# Side-chain requirements for an antibody against a glutaredoxin domain

A surface that mixes exposed hydrophobic groups with charges poses a double problem: a binder must cover the former without leaving the latter stripped of water and unpaired. The target here, a glutaredoxin domain-containing protein, presents such a site, where phenylalanine, proline and leucine lie beside lysine, arginine and glutamate. The binder is an antibody Fv. All structures and binding effects are computed, and none is measured.

Target sequence: MNVKVYSKVNCFPCKLTKRWLSEHNVNYDYEEFDPKEEADYAVVRERLMEYGFMSFPVVTITDDENNVINKWSGFAPNKLKSLIK

Starting Fv: VH: DVQLQESGPSLVKPSQTLSLTCSVTGDSIKSHFWSWIRKFPGNRLEYMGYVDNEGDPHYNPSLKSRISITRDTSKNQYYLDLNSVTTEDTATYYCANELLEYWGQGTLVTVSA VL: DIVLTQSPATLSVTPGNSVSLSCRASQSVYSYLHWYQQKSHESPRLLIKYASQLASGIPSRFRGRGRGTRFRLSINSVETEDFGMYFCQQFYSSNMTFGGGTKLEIK

Backbone model:
Amino acid sequence: MNVKVYSKVNCFPCKLTKRWLSEHNVNYDYEEFDPKEEADYAVVRERLMEYGFMSFPVVTITDDENNVINKWSGFAPNKLKSLIK
Amino acid sequence: DVQLQESGPSLVKPSQTLSLTCSVTGDSIKSHFWSWIRKFPGNRLEYMGYVDNEGDPHYNPSLKSRISITRDTSKNQYYLDLNSVTTEDTATYYCANELLEYWGQGTLVTVSA
Amino acid sequence: DIVLTQSPATLSVTPGNSVSLSCRASQSVYSYLHWYQQKSHESPRLLIKYASQLASGIPSRFRGRGRGTRFRLSINSVETEDFGMYFCQQFYSSNMTFGGGTKLEIK
Repeated sequence: MNVKVYSKVNCFPCKLTKRWLSEHNVNYDYEEFDPKEEADYAVVRERLMEYGFMSFPVVTITDDENNVINKWSGFAPNKLKSLIK
Repeated sequence: DVQLQESGPSLVKPSQTLSLTCSVTGDSIKSHFWSWIRKFPGNRLEYMGYVDNEGDPHYNPSLKSRISITRDTSKNQYYLDLNSVTTEDTATYYCANELLEYWGQGTLVTVSA
Repeated sequence: DIVLTQSPATLSVTPGNSVSLSCRASQSVYSYLHWYQQKSHESPRLLIKYASQLASGIPSRFRGRGRGTRFRLSINSVETEDFGMYFCQQFYSSNMTFGGGTKLEIK
């Protein structure tokens, strides 16, 4: 399973999500986007809107075939707990 | 339960450095983020910054390079240093956890000649 | 900086009546907003977290609502211990900010 966190600069709930994953020894990829870098930010924003989310952080869980198993938005410890079996 | 307690001088002269300590009990400061907030006369609250779980700080841009937030995990304490103070830095200073759910009792620091 | 504007600055109420306090953000903070009560000589007390969740130990007469840029705190049947300052606080940005406060006082 692959955990990915989509984030933006100065996003406090994003930093809390990163901290939670690190403290619980969960491997994850972390992408931080700067709204000032318009081209990269626009691509990520459009992708996240396809998931139905408008705010950061967005967490996605994918299998080895890149199928989305689960996804959510926000700092959500109750959902993050499912990753530490 | 987490408890936080501020300590330090109550009077500081202009141009000096204001130095405060927050002692944390009931949890280790190695984890989580830890914050400083101040309340000016007239009931205005200002978030000053935090130190993260790796010991790296984040500062309110309005305080620029005057502020330093550090920690000592062996003492379970974290610190505020505010340089070059003026009378406008007179405030009650609070320490708090990352989501500002637990606050210290606050300590009034007066900056006066 | 995300500016939080609270209104009214002062609200006078007779105990037993209900009130509503406003907090407006200069840009969306989604639901990343807390409400605090602060009485004289006390530290701030968390009332409402994430715009609408009642904090532990807080009476159910307190209710928060809102999302995005407009938030309200309601107090049903105000009690004498409710008088004091009320602040909203956003934590969407690492540059966290507070509103200017609303003073709730006896009429």

Numbering runs sequentially along each chain and follows no antibody convention. Binder residues are labelled heavy or light, and unlabelled residues belong to the target. Each round mutates the reference, meaning the best design so far, and is judged against it.

## 1. Light S94D

Light Ser94, in CDR-L3, rests against Asn10 in a target loop, and their backbones share a hydrogen bond. With S94D swapped in, the Fv ends up a stronger predicted binder and becomes the reference. The aspartate preserves both interactions and reaches Lys15, forming a salt bridge that probably accounts for the gain.

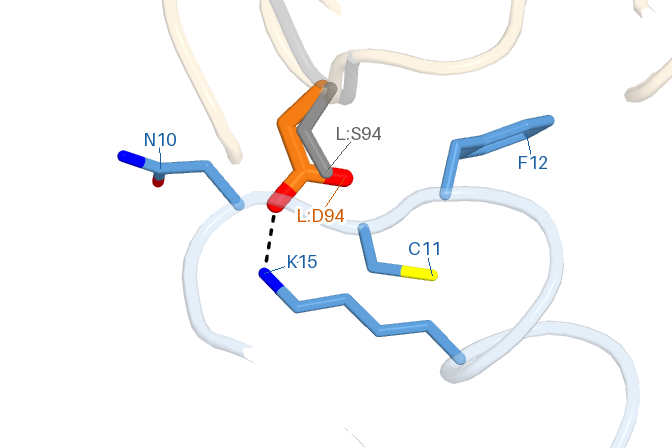
Light S94D with Asn10, Cys11, Phe12 and Lys15, showing the old side chain in gray, the new one in orange and target residues in blue. These views use one predicted model apiece and draw its polar contacts as dashes; only those that persist from model to model count as bonds in the text.

## 2. Light Y50W + light Y92W

Light Tyr50 only grazes Phe75, while light Tyr92 lies against Lys8 and Pro13 and shares a backbone hydrogen bond with Phe12. The double tryptophan variant shows reduced predicted binding. Light Trp50 remains peripheral, and light Trp92 keeps the old contacts while adding Cys11 and Phe56. These contacts do not explain the decline, and neither mutation is isolated.

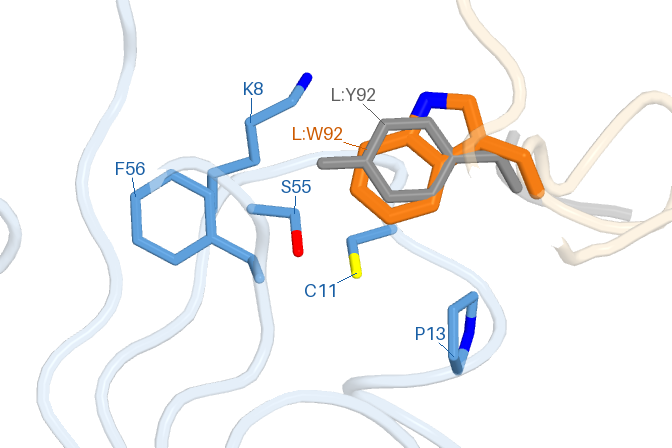
Light Y92W with Lys8, Cys11, Pro13, Ser55 and Phe56.

## 3. Heavy L99F

Heavy Leu99, in CDR-H3, makes a hydrophobic contact with Leu16. L99F is predicted to disfavor complex formation. The ring still meets Leu16, but heavy Glu98 no longer does, and heavy His32 loses hydrogen bonds to Arg19 and Glu23. The added bulk may displace neighboring parts of the interface.

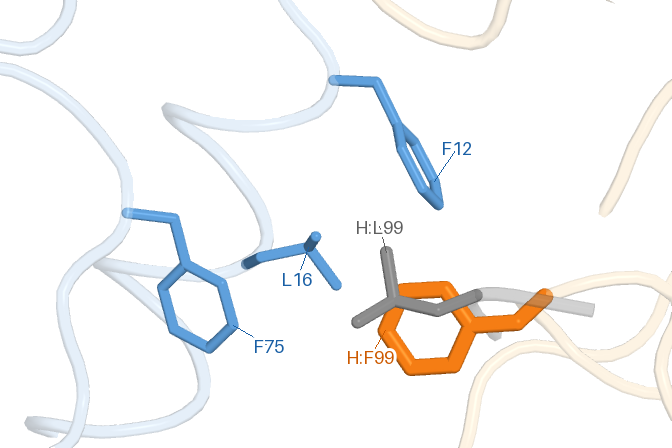
Heavy L99F with Phe12, Leu16 and Phe75.

## 4. Heavy N53D + light F91I

Heavy Asn53 lies against Arg19, and light Phe91 against Phe12. When both mutations are made, predicted binding goes down. Each new residue keeps its partner, but the aspartate forms no salt bridge with Arg19, so a nearby opposite charge does not guarantee pairing. Contacts with Glu23 and Lys15 appear elsewhere, while heavy His32 loses its hydrogen bonds and heavy Leu99 leaves Leu16. This suggests a shifted fit, for which either mutation could be responsible.

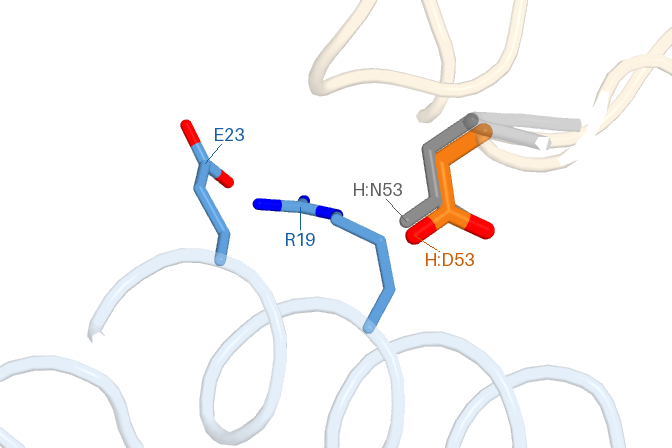
Heavy N53D with Arg19 and Glu23.

## 5. Heavy L99Y

Heavy Leu99, the aliphatic partner of Leu16, is exchanged for tyrosine. The Fv ends up a much weaker binder in the model. The tyrosine touches Leu16 and Phe75 and hydrogen-bonds to Arg19, yet heavy His32 loses its backbone bond to Glu23 and light Tyr92 leaves Pro13. As with phenylalanine, a ring seems to be accommodated at the expense of other contacts.

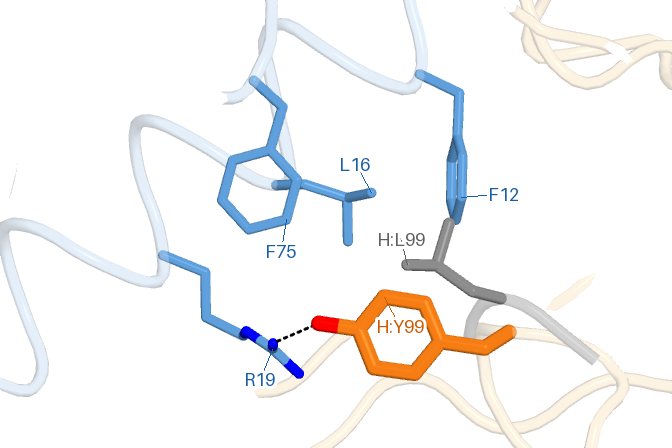
Heavy L99Y with Phe12, Leu16, Arg19 and Phe75.

## 6. Heavy S31T + light M96Q

Heavy Ser31, in CDR-H1, scarcely reaches Glu23, and light Met96, in CDR-L3, sits against Phe12. The variant shows improved predicted binding, and both mutations join light S94D in the reference. Heavy Thr31 now rests on Glu23 and light Gln96 maintains contact with Phe12, although heavy His32 gives up its hydrogen bond to Arg19. The extra methyl group may improve packing, or a polar side chain of similar length may suit the edge of Phe12. The two contributions cannot be separated.

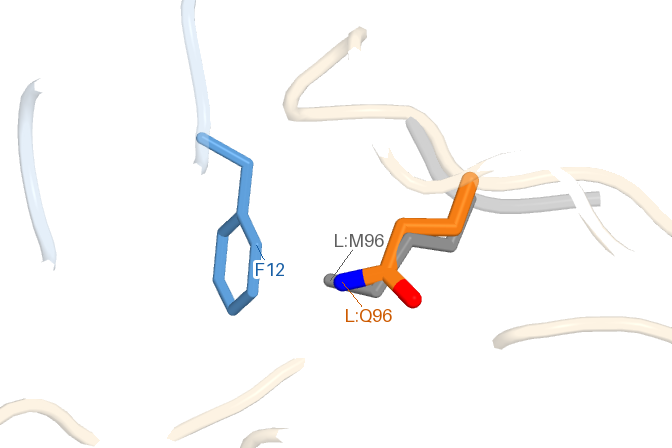
Light M96Q with Phe12.

## 7. Light S93R

Light Ser93 makes only glancing contact with Asn10 and Phe12. S93R is expected to disfavor complex formation. The arginine settles against Asn10 and light Tyr92 gains a hydrogen bond to Lys8, but light Asp94 loses its packing with Asn10 and light Tyr30 its bond to the Met54 backbone. The long side chain may compete with its neighbor for Asn10.

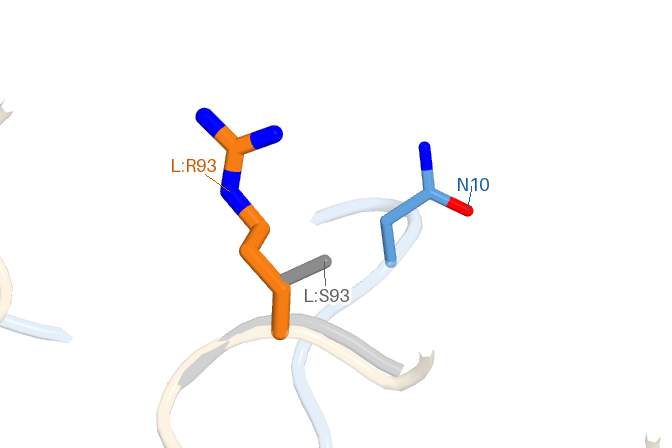
Light S93R with Asn10.

## 8. Heavy L99I

Heavy Leu99, still against Leu16, is replaced by its isomer. With L99I, computed binding goes down. The isoleucine finds no persistent contact with the target, and light Tyr32 loses its hydrogen bond to the Phe56 backbone. Branching closer to the main chain probably keeps it from Leu16, suggesting that shape matters here as well as hydrophobicity.

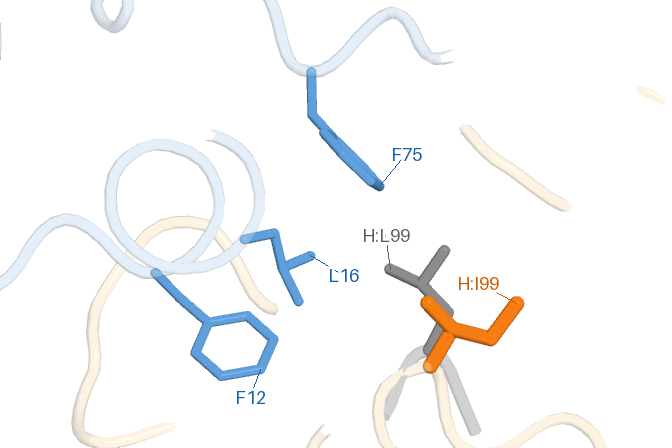
Heavy L99I with Phe12, Leu16 and Phe75.

## 9. Heavy F33M + light Y30A

Heavy Phe33 spans the helical residues Phe12, Lys15, Leu16 and Arg19. Light Tyr30 lies along Met54 and Ser55 and hydrogen-bonds to the Met54 backbone. With both replaced, the Fv ends up a weaker predicted binder. The methionine misses Arg19, and the alanine merely brushes Ser55. Despite some new contacts elsewhere, light Gln96 leaves Phe12 and heavy Asn53 loses a hydrogen bond to Glu23. Removing either ring could account for the result.

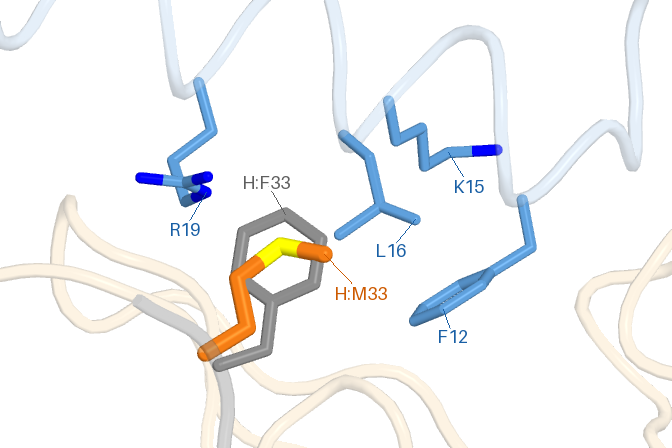
Heavy F33M with Phe12, Lys15, Leu16 and Arg19.

## 10. Heavy F33D + heavy L99I

Heavy Phe33 and heavy Leu99 both cover Leu16, and the former also meets Phe12, Lys15 and Arg19. The variant shows greatly reduced predicted binding. No reliable bound arrangement emerges, so new contacts cannot be assigned. Since heavy L99I alone costs less, the aspartate probably adds to the damage by placing a charge against hydrophobic surface.

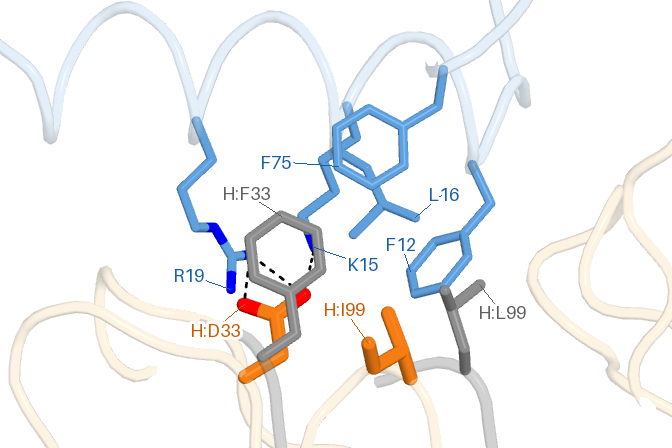
Heavy F33D + heavy L99I with Phe12, Lys15, Leu16, Arg19 and Phe75.

## 11. Light Y32N + light Y92G

Both tyrosines touch Pro13. Light Tyr32 also bonds to the Phe56 backbone, while light Tyr92 engages Lys8 and the Phe12 backbone. Together the mutations are predicted to disfavor complex formation strongly. The asparagine bonds instead to the Phe75 backbone, and the glycine hardly reaches Pro13 or Phe56. The heavy chain gains contacts with Lys15, including a salt bridge from heavy Asp52, but loses some with Glu23. Without the rings around the proline, the Fv appears to slip into a different position.

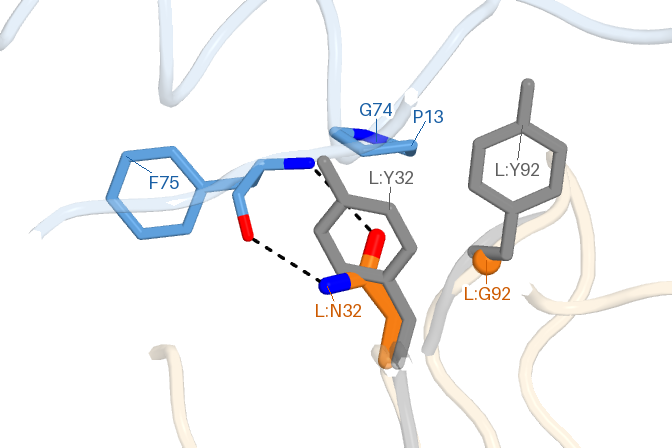
Light Y32N + light Y92G with Pro13, Gly74 and Phe75, with the old binder superimposed on the new pose.

## 12. Heavy F33Y + light Q96Y

Heavy Phe33 and light Gln96 share Phe12 as a partner, with the phenylalanine extending along the helix to Arg19. If both become tyrosine, predicted binding drops sharply. The complex is too uncertain for its contacts to be read. Crowding around Phe12 is plausible, although this round alone cannot assign it to either mutation.

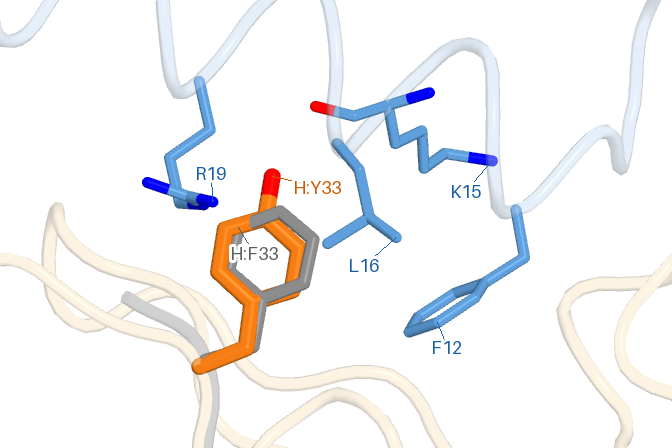
Heavy F33Y with Phe12, Lys15, Leu16 and Arg19, with the variant superimposed on the earlier design's pose.

## 13. Light Q96F

Light Gln96, which borders Phe12, is now mutated alone. With phenylalanine swapped in, the Fv ends up a far weaker predicted binder. Contact with Phe12 persists and heavy His32 regains its bond to Arg19, but hydrogen bonds from heavy Asn53 to Glu23 and from light Tyr32 to Phe56 disappear. A rigid ring may be too bulky for a space that accepts flexible methionine or glutamine.

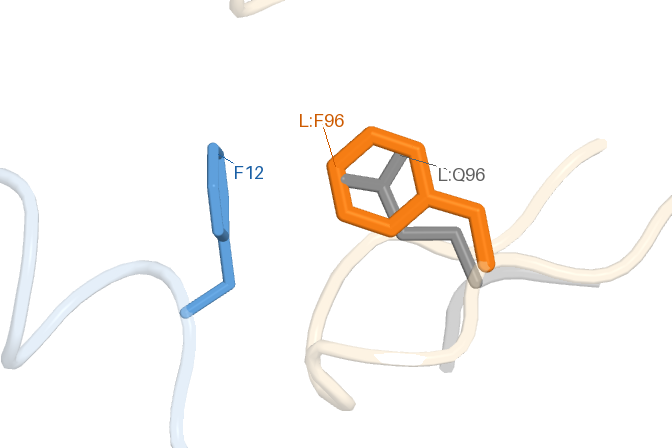
Light Q96F with Phe12.

## 14. Heavy F33Y

This mutation adds only a hydroxyl to the ring that covers Phe12, Lys15, Leu16 and Arg19. The variant shows severely reduced predicted binding, and no dependable model of the complex results. The hydroxyl may lack room or a hydrogen-bonding partner. Each position mutated in round 12 is thus sensitive on its own.

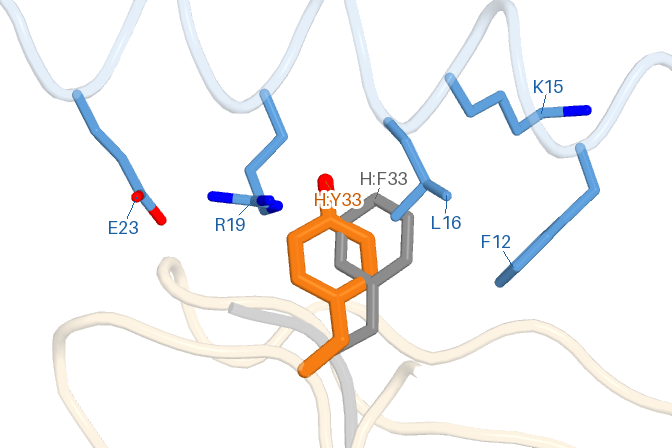
Heavy F33Y with Phe12, Lys15, Leu16, Arg19 and Glu23, with the variant superimposed on the earlier design's pose.

## 15. Heavy E98D

Heavy Glu98, in CDR-H3, lies against Leu16 and forms a salt bridge with Arg19. E98D is predicted to disfavor complex formation. The salt bridge survives, but the Leu16 contact is lost, as is the packing of heavy His32 against Arg19. The extra methylene of glutamate probably lets one side chain serve both a hydrophobic and a charged partner.

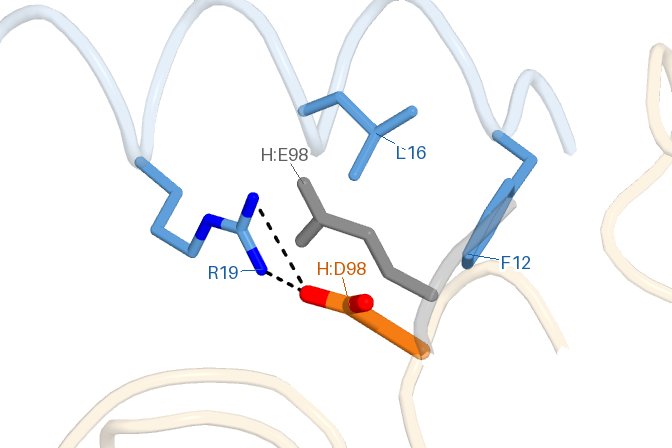
Heavy E98D with Phe12, Leu16 and Arg19.

## The final design and what the target favors

The best design is the reference from round 6, carrying heavy S31T + light S94D + light M96Q. It is predicted to bind far better than the starting Fv, and its interface is modelled with confidence.

Final Fv: VH: DVQLQESGPSLVKPSQTLSLTCSVTGDSIKTHFWSWIRKFPGNRLEYMGYVDNEGDPHYNPSLKSRISITRDTSKNQYYLDLNSVTTEDTATYYCANELLEYWGQGTLVTVSA VL: DIVLTQSPATLSVTPGNSVSLSCRASQSVYSYLHWYQQKSHESPRLLIKYASQLASGIPSRFRGRGRGTRFRLSINSVETEDFGMYFCQQFYSDNQTFGGGTKLEIK

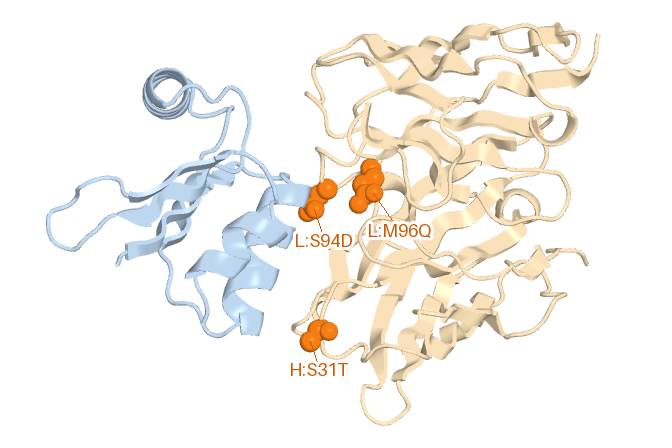
The whole final complex, with the target in pale blue, the binder in pale orange and the side chains that differ from the start as orange spheres.

The predictions favor a closely fitted cover for Phe12 and Leu16. Phenylalanine at heavy 33 spans both, heavy Tyr50 and light Phe91 flank Phe12, and leucine is the best residue tried at heavy 99 against Leu16. Light 96 appears to need a flexible, nonaromatic side chain such as glutamine. Tyrosines at light 32 and 92 hold Pro13, and light Tyr30 meets the Met54 loop, although the evidence for these comes from paired mutations.

Around this core, the predictions favor acids able to reach the target's bases: aspartate at light 94 for Lys15 and glutamate at heavy 98 for Arg19. Heavy Thr31, heavy His32 and heavy Asn53 provide a polar rim at Glu23.

They disfavor a hydroxyl on the ring at heavy 33 and probably a charge there, aromatic rings at heavy 99 or light 96, isoleucine at heavy 99, arginine at light 93 and a shorter acid at heavy 98. In these models, a new contact is most useful when it leaves the existing fit intact.